Nanobody design against ribosomal silencing factor RsfS

The target was ribosomal silencing factor RsfS from a Bacteroidales bacterium.

Target sequence: MAKRIRKDKKTAQELLNIIIEAADEKKAQNIVALDLTPFETRVCDYFVICHADTTIQIESIVENIQVKTKKELNDAPFSVEGKQNSYWVILDYVNIVVHVMQTQAREYYELEKLWADAAIVKPKNVV

Starting nanobody, numbered sequentially along the chain: QVQLQESGGGLVQAGGSLRLSCAASGNISGSYLMGWYRQAPGKEREFVAAIFRFGLAGYADSVKGRFTISRDNAKNTVYLQMNSLKPEDTAVYYCASLTYDYWGQGTQVTVSS

Backbone model:
């Protein structure tokens, strides 16, 4: 049985940077990283949250994240959820949980409000 | 094909406790993010609690410290333990799979003073 095992801090930071870069390359909108480390949850360190307007755009973002993390770090998600309908796709890299959402899902569910006190890592927003 | 079935609602005195259950069936077993919402008469539906498959939970401020969300991934069931109930907690409580946008039919909770 595979276990959900956290990586060390340096490796998690490298993974975070690659994920954000891969999402930005495929024009993910409003990329936000939430730093959960001050809460010492022991289950993950960061959320990365972004959105796009169509299923095709979400699929492209998700694919590029997986390709780049595999190529650069030999890393694959512990689990992937939601690819079938691409409404809200979750890539669980353990230290980092990535949320690639359709715009309407992000607006309706307001996931970020649950962690409003988390420190925001300066996102790479494309102007 | 996917059904969410809430149970455990009812009438309870203020200060009492109830435990709601939500059983998921069909193809979304172990949905990554499950939650509870509630809607009182004449009010909009509001967030109560949510829990990730990996166990991280979040709560609305109005219920923090009184309600506990948990899940049994092997049983595809999510629970809401509601303690120190107040009349303000009276509502229809809905279970949802947020990532798939599926909703149950709801269960009535009535807290009398």

All structures and effects on binding described here were computed, and none was measured.

The first variant made the change Gly58→Ala in the binder's CDR2, where glycine had no steady contact with the target. Predicted affinity increased, and this variant replaced the starting design as the reference. Ala58 packed against target Trp115, and binder Asp101 also gained packing with target Tyr109. The added methyl group probably filled a small space beside the tryptophan ring.

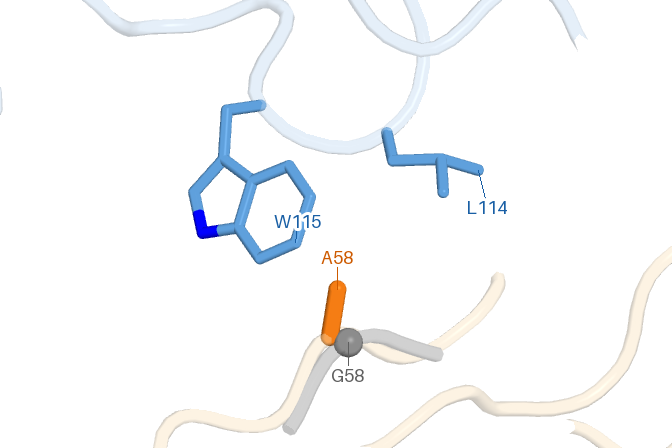
Gly58→Ala beside target Leu114 and Trp115, with the old side chain in gray, the new one in orange and target residues in blue. Each close-up shows one of several predicted models, with close polar atoms joined by dashes; the text counts only contacts that most of the models share.

Phe54→Asp replaced a CDR2 ring that lay against target Arg4, Val43, Cys44 and Val97. The variant was predicted to bind much more weakly and was dropped. Asp54 formed a salt bridge with Arg4 and still touched Val43, while binder Asp101 lost its packing on target Tyr109. The salt bridge probably could not repay the cost of placing a carboxylate on a largely nonpolar patch.

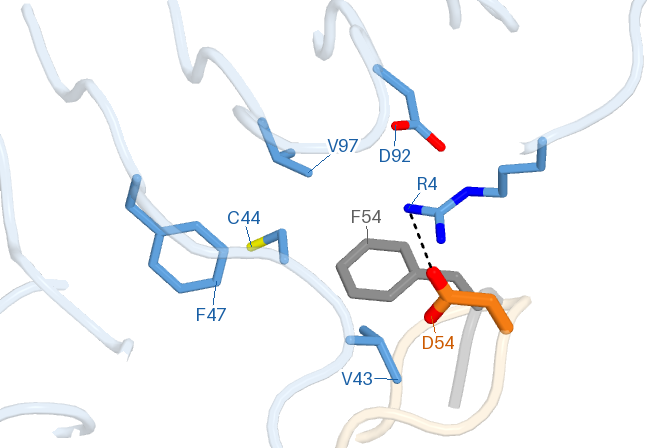
Phe54→Asp with target Arg4, Val43, Cys44, Phe47, Asp92 and Val97.

Thr99→Asn altered a CDR3 residue resting on target Trp88 and Ile90. Predicted affinity was essentially unchanged, so the reference stayed. Asparagine met the same partners, suggesting that either small polar side chain could cover this part of the target's sheet.

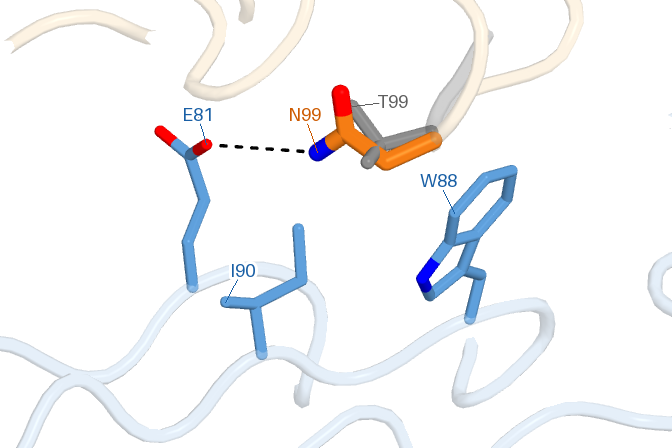
Thr99→Asn with target Glu81, Trp88 and Ile90.

Next door in CDR3, Leu98→Met changed a residue that packed against target Trp88 and Tyr109. This variant was a better predicted binder and became the reference. Met98 kept the Tyr109 contact but not the one with Trp88, and binder Tyr100 settled against target Gly82. The contacts did not clearly explain the gain, though a flexible, unbranched side chain may have let the loop sit more comfortably.

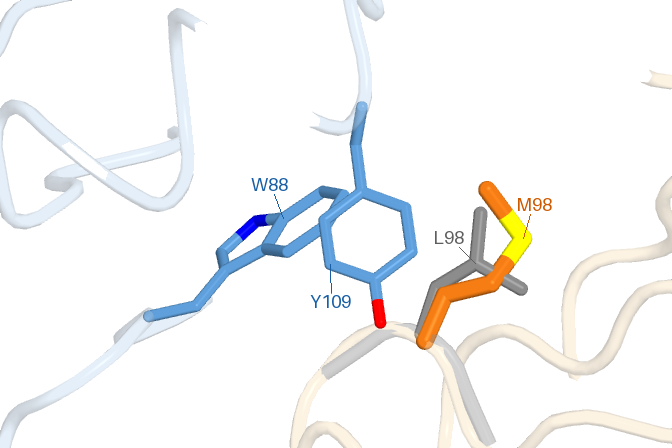
Leu98→Met with target Trp88 and Tyr109.

Phe52→Ile + Thr99→Asn + Asp101→Asn involved both CDR2 and CDR3. Phe52 had touched target Phe47, His99 and Trp115, Thr99 had rested on Trp88 and Ile90, and Asp101 had packed against Tyr87 and Tyr109, hydrogen bonding to the latter. The combination was predicted to bind more tightly, and all three changes entered the reference. Ile52 lay against target Val43 and Trp115, Asn99 added a hydrogen bond to Glu81, and Asn101 kept the aspartate's contacts. Binder Tyr32 gave up its packing on target Glu81 and Asp92 and its hydrogen bond to Asp92, lying against Val97 and His99 instead, while binder Leu56 reached target Phe39. The gain may have come from this broader resettling, and no single change could be credited.

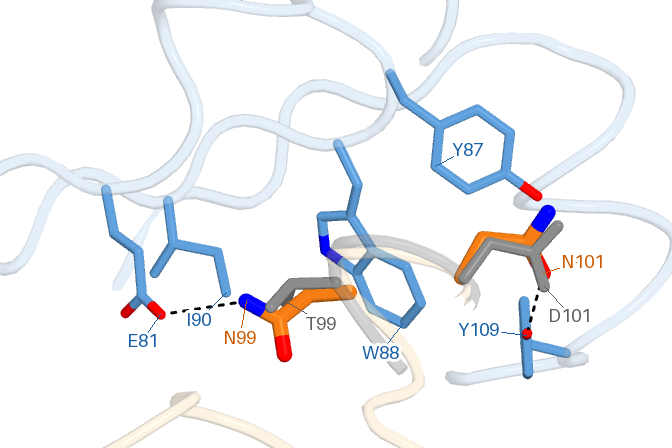
Thr99→Asn + Asp101→Asn with target Glu81, Tyr87, Trp88, Ile90 and Tyr109.

In Ile52→Val + Ala57→Thr + Ser97→Pro, the isoleucine had packed on target Val43 and Trp115, while Ala57 in CDR2 only grazed Trp115 and Ser97, at the base of CDR3, only grazed Tyr109. Predicted affinity decreased sharply, and the reference was kept. Val52 and Thr57 behaved much like their predecessors, but Pro97 made no steady contact. Binder Asn99 lost its hydrogen bond to target Glu81, and the contacts of binder Tyr32 and Leu56 shifted. Proline restricts the backbone and may have distorted CDR3, although its effect was not isolated.

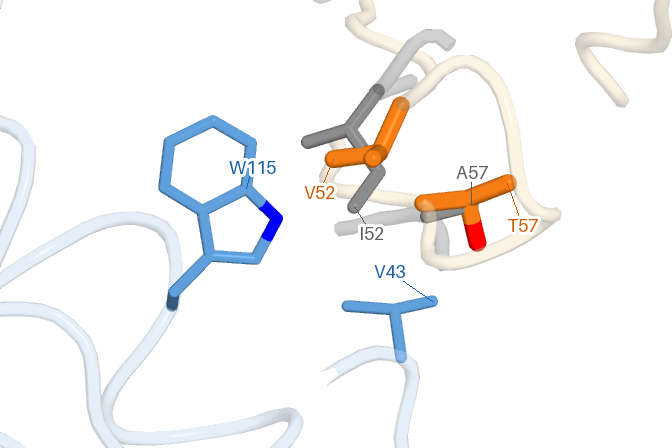
Ile52→Val + Ala57→Thr with target Val43 and Trp115.

Tyr100→Trp enlarged a CDR3 ring that hydrogen bonded to target Glu81 and packed against Glu81 and Gly82. The variant was expected to bind about as well as the reference and was not adopted. Trp100 preserved those interactions and extended to target Gln84 and Asn85. Both rings can donate a hydrogen bond, and the extra reach over a polar loop apparently added little.

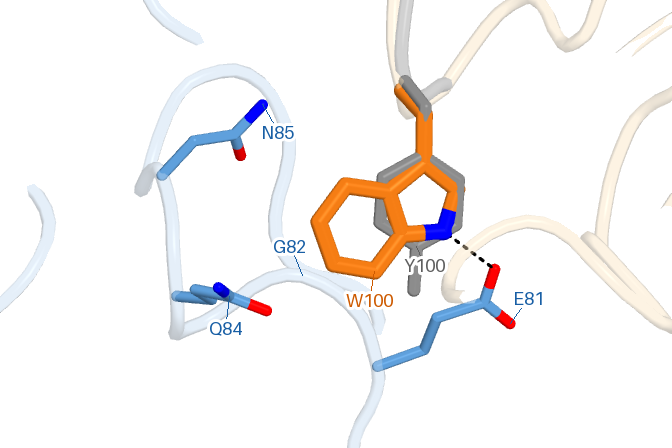
Tyr100→Trp with target Glu81, Gly82, Gln84 and Asn85.

Ala57→Glu put a charge at a CDR2 position that only brushed target Trp115. Predicted affinity held level, and alanine was retained. Glu57 hydrogen bonded to Trp115 through its backbone, which needs no particular side chain. The carboxylate probably remained in solvent.

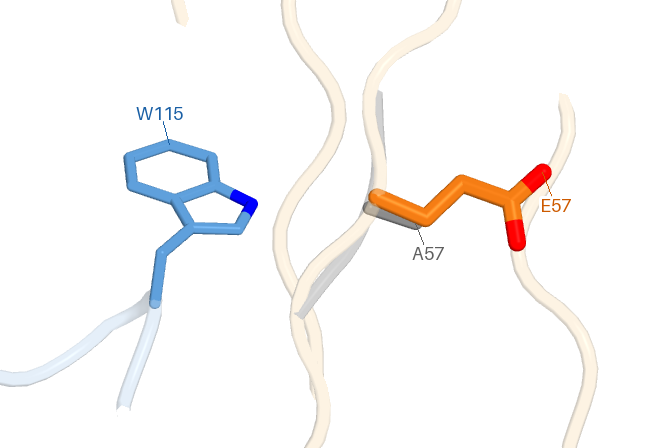
Ala57→Glu beside target Trp115.

Tyr32→His + Asn99→Met + Tyr100→Lys changed residues that all hydrogen bonded to target Glu81, with Tyr32 in CDR1 doing so through its backbone. Tyr32 also covered target Ile90, Val97 and His99, Asn99 rested on Trp88 and Ile90, and Tyr100 touched Gly82. This was a far poorer predicted binder and was discarded. No reliable pose emerged, so new contacts could not be read. Disturbing aromatic packing and polar pairing together around Glu81 was a plausible cause.

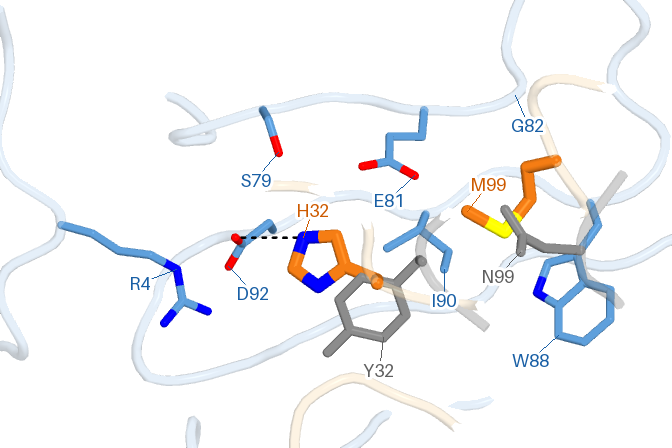
Tyr32→His + Asn99→Met with nearby target residues including Glu81, Trp88, Ile90 and Asp92.

With Ser31→Tyr + Arg53→Ser + Met98→Ala, the changes spanned all three CDRs. Ser31 had lightly touched target Glu81, Arg53 had formed a salt bridge with it, and Met98 had packed on Tyr109. The variant was expected to be a much weaker binder and was set aside. Its placement on the target was uncertain. Losing the salt bridge or the methionine's packing could have been responsible, as could crowding by the new tyrosine.

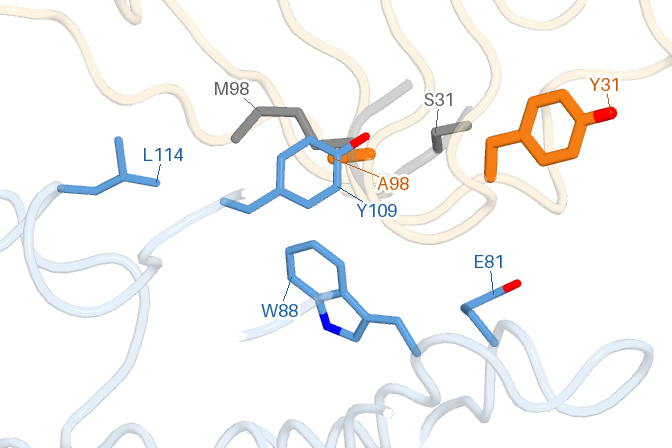
Met98→Ala + Ser31→Tyr with target Glu81, Trp88, Tyr109 and Leu114.

Asn101→Asp restored the starting residue where asparagine packed against target Tyr87 and Tyr109 and hydrogen bonded to Tyr109. There was no appreciable change in predicted affinity, and the reference kept asparagine. Asp101 made the same contacts, and binder Met98 regained target Trp88. Shape and the ability to accept a hydrogen bond seemed to matter more here than charge, so Asp101→Asn alone was unlikely to explain the earlier combined gain.

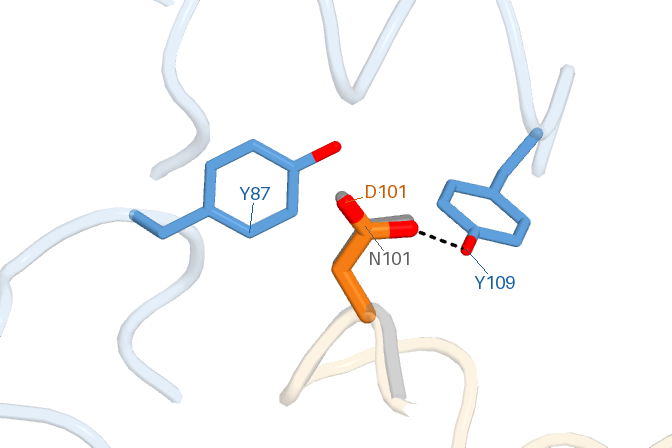
Asn101→Asp with target Tyr87 and Tyr109.

Ile52→Ala trimmed the CDR2 side chain lying against target Val43 and Trp115. The variant was predicted to bind about equally well, and isoleucine stayed. Ala52 had no steady contact and binder Leu56 left target Phe39, but binder Ala57 gained a backbone hydrogen bond to target Trp115 and binder Met98 touched target Trp88. Either these adjustments compensated or the isoleucine's packing had contributed little.

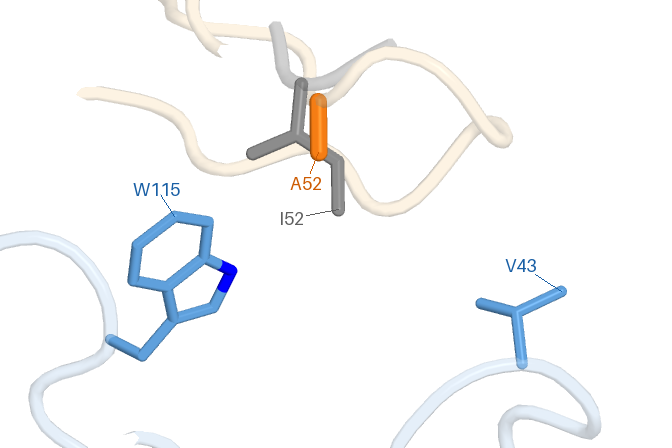
Ile52→Ala with target Val43 and Trp115.

Phe54→Met + Leu56→Ile + Asn101→Met acted on both ends of the interface. In CDR2, Phe54 had touched target Arg4 and Val43, and Leu56 had touched Phe39 and Trp115. In CDR3, Asn101 had sat against target Tyr87 and Tyr109. Predicted affinity fell steeply, leaving the reference in place. The complex could not be modelled with confidence. Methionine was poorly suited to replace the hydrogen bond to Tyr109, and isoleucine branches closer to the backbone than leucine, but these possible costs could not be separated.

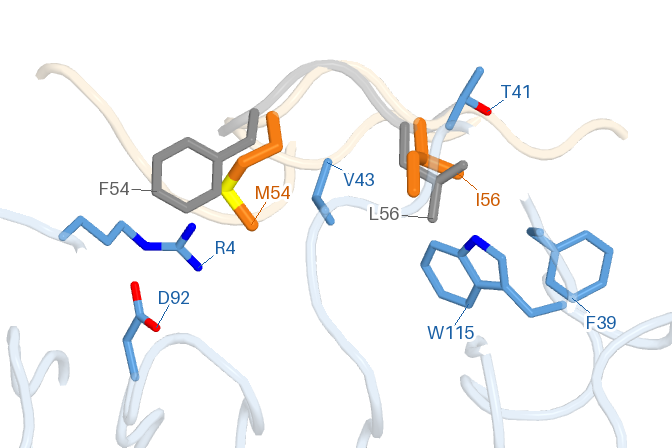
Leu56→Ile + Phe54→Met with nearby target residues including Arg4, Phe39, Val43 and Trp115.

Ser31→Ala + Met98→Trp + Asn101→Trp replaced the serine at the edge of target Glu81, the methionine on target Tyr109 and the asparagine against Tyr87 and Tyr109. This variant was predicted to bind far more weakly and was not kept. It had no dependable pose. Two bulky indole rings may have overfilled the space around Tyr109 while also displacing the asparagine's hydrogen bond.

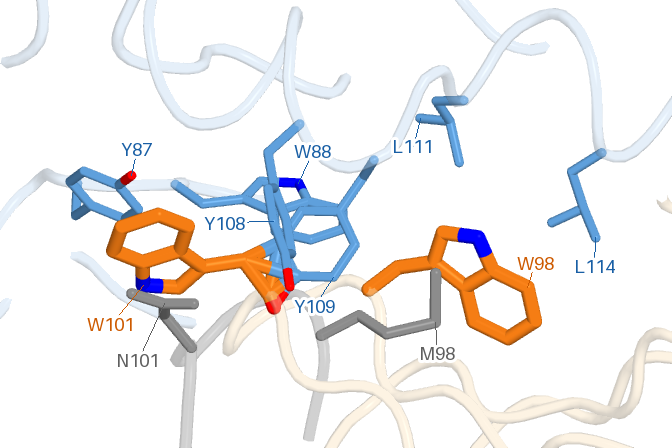
Asn101→Trp + Met98→Trp with nearby target residues including Tyr87, Trp88, Tyr108 and Tyr109.

Asn99→Ile made a nonpolar residue of the CDR3 side chain that hydrogen bonded to target Glu81 and rested on Trp88 and Ile90. Predicted affinity decreased, and asparagine remained. Ile99 kept the packing but lost the hydrogen bond. Binder Tyr100 gained hydrogen bonds to target Gly82 and Asn85, while binder Tyr32, Leu56 and Asn101 lost packing on target His99, Phe39 and Tyr109, respectively. Since threonine had earlier matched asparagine, the site probably preferred a small polar residue beside Glu81, whether or not it bonded directly.

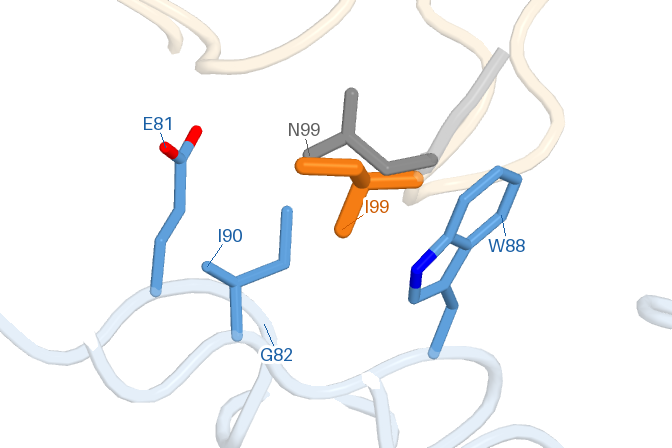
Asn99→Ile with target Glu81, Gly82, Trp88 and Ile90.

Ser97→Pro + Tyr100→Asp + Asn101→Glu was confined to CDR3. Ser97 had skimmed target Tyr109, Tyr100 had engaged Glu81 and Gly82, and Asn101 had engaged Tyr87 and Tyr109. The result was a much poorer predicted binder, and the reference stood. No convincing binding arrangement was found. Asp100 would have replaced a hydrogen bond donor with a negative charge next to target Glu81, and the proline or the longer Glu101 may have strained the loop further.

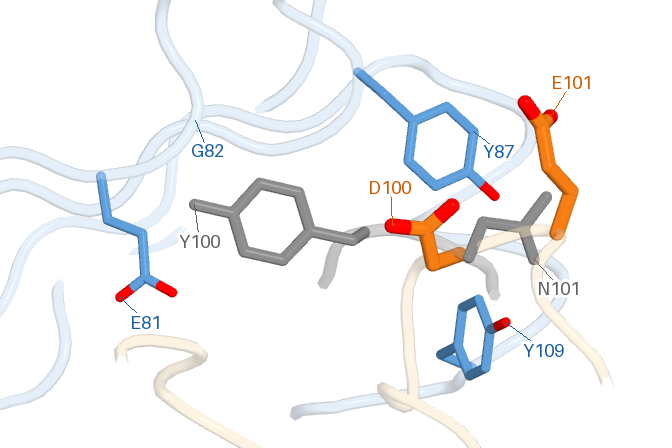
Asn101→Glu + Tyr100→Asp laid onto the reference pose, with target Glu81, Gly82, Tyr87 and Tyr109.

Ala57→Tyr + Asn99→Phe + Asn101→Gly changed the alanine bordering target Trp115 and the asparagines that hydrogen bonded to target Glu81 and Tyr109. Predicted affinity dropped greatly, and none of the changes was carried forward. The pose was too uncertain to interpret. Neither phenylalanine nor glycine could supply those side-chain hydrogen bonds, which offered a likely but untested explanation.

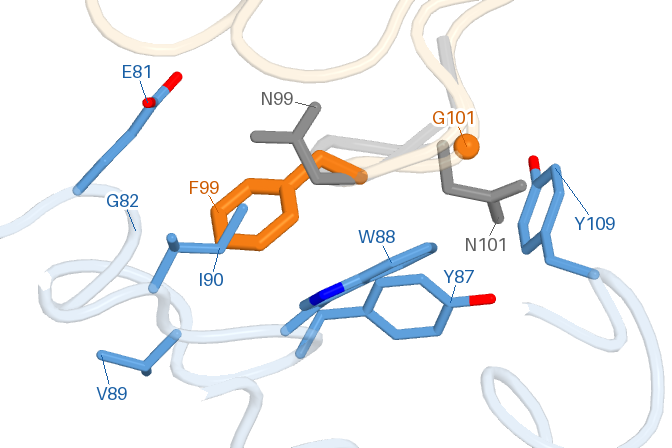
Asn99→Phe + Asn101→Gly laid onto the reference pose, with nearby target residues including Glu81, Trp88, Ile90 and Tyr109.

In Leu33→Ile + Phe54→Ser + Asn101→Asp, the CDR1 leucine had packed on target Trp88 and Leu111, the phenylalanine on Arg4 and Val43, and the asparagine on Tyr87 and Tyr109. The variant was expected to bind much like the reference, which was retained. Ile33 kept only Trp88, Ser54 kept only Val43, and Asp101 preserved the asparagine's interactions. Binder Tyr32 and Ile52 both reached target Phe47, and binder Ala57 formed a backbone hydrogen bond to target Trp115, perhaps offsetting the losses. Tolerance of serine in this combination suggested that the earlier penalty for Asp54 owed more to its charge than to the missing ring.

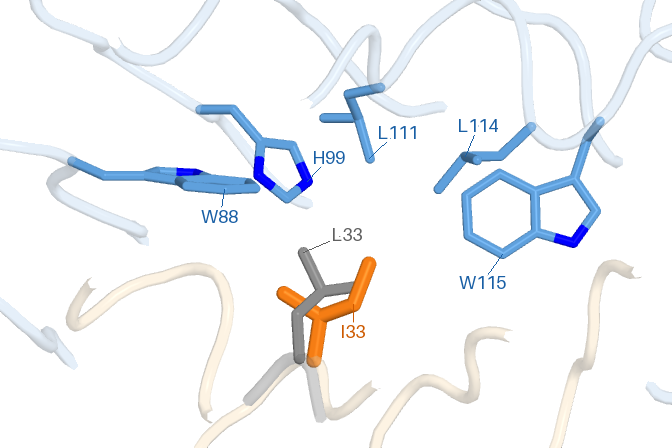
Leu33→Ile with target Trp88, His99, Leu111, Leu114 and Trp115.

Asn101→Phe placed an aromatic ring where asparagine packed against target Tyr87 and Tyr109 and hydrogen bonded to Tyr109. The variant was expected to be a far weaker binder and was rejected. Phe101 still touched both tyrosines, but the hydrogen bond was gone and the pose shifted. Binder Trp103 also lost its hydrogen bond to target Tyr109, and binder Leu56 left target Phe39. Aromatic packing apparently could not substitute for a compact polar group at this site.

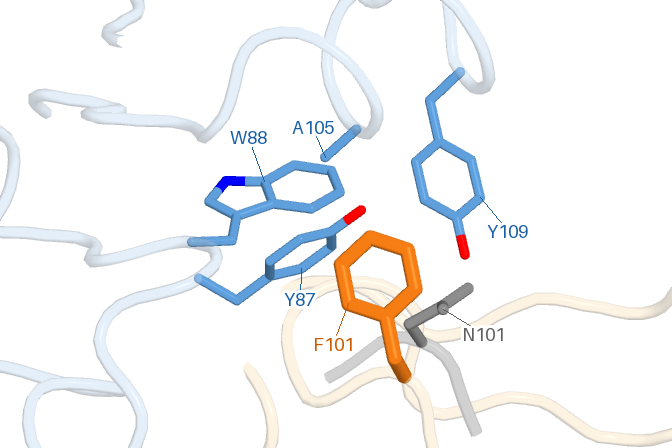
Asn101→Phe with target Tyr87, Trp88, Ala105 and Tyr109.

The best design overall was the standing reference, carrying Phe52→Ile + Gly58→Ala + Leu98→Met + Thr99→Asn + Asp101→Asn. It was predicted to bind far more tightly than the starting nanobody, and its interface was modelled with confidence.

Final sequence: QVQLQESGGGLVQAGGSLRLSCAASGNISGSYLMGWYRQAPGKEREFVAAIIRFGLAAYADSVKGRFTISRDNAKNTVYLQMNSLKPEDTAVYYCASMNYNYWGQGTQVTVSS

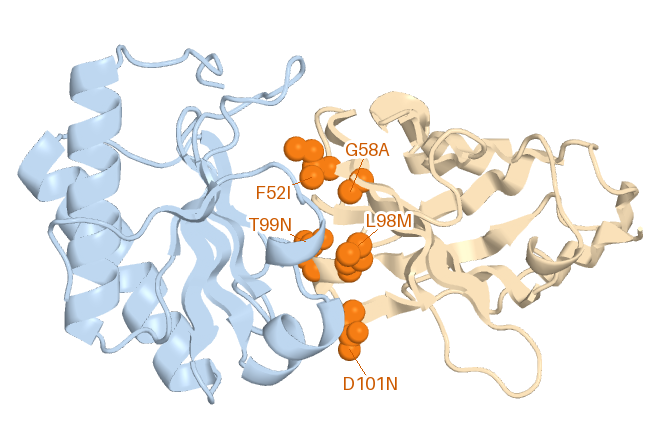
The final complex, with the target in pale blue, the binder in pale orange and side chains that differ from the start as orange spheres.

The predictions favored a binder that combined nonpolar packing with well-placed polar partners for target Tyr109 and Glu81. Around Tyr109, they favored methionine over leucine at binder position 98 and a compact hydrogen bond acceptor, asparagine or aspartate, at 101, alongside framework Tyr37 and Trp103. Around Glu81, they favored a small polar residue at binder position 99 and an aromatic donor, tyrosine or tryptophan, at 100. Binder Arg53 supplied a salt bridge there, while Tyr32 and Leu33 covered the neighbouring sheet at target Ile90, Val97 and Trp88, though none of these three was changed alone.

Near target Trp115, the predictions favored alanine over glycine at binder position 58, with Leu56 and framework Phe47 completing the nonpolar packing on that side. Binder positions 52 and 57 were more forgiving, and 54 accepted phenylalanine or, in combination, serine. The clearest things to avoid were aspartate at 54, isoleucine at 99 and phenylalanine at 101. Proline at 97, a negative charge at 100 and tryptophan at 98 appeared only in combinations with much lower predicted affinity, so they remained suspect without being individually implicated.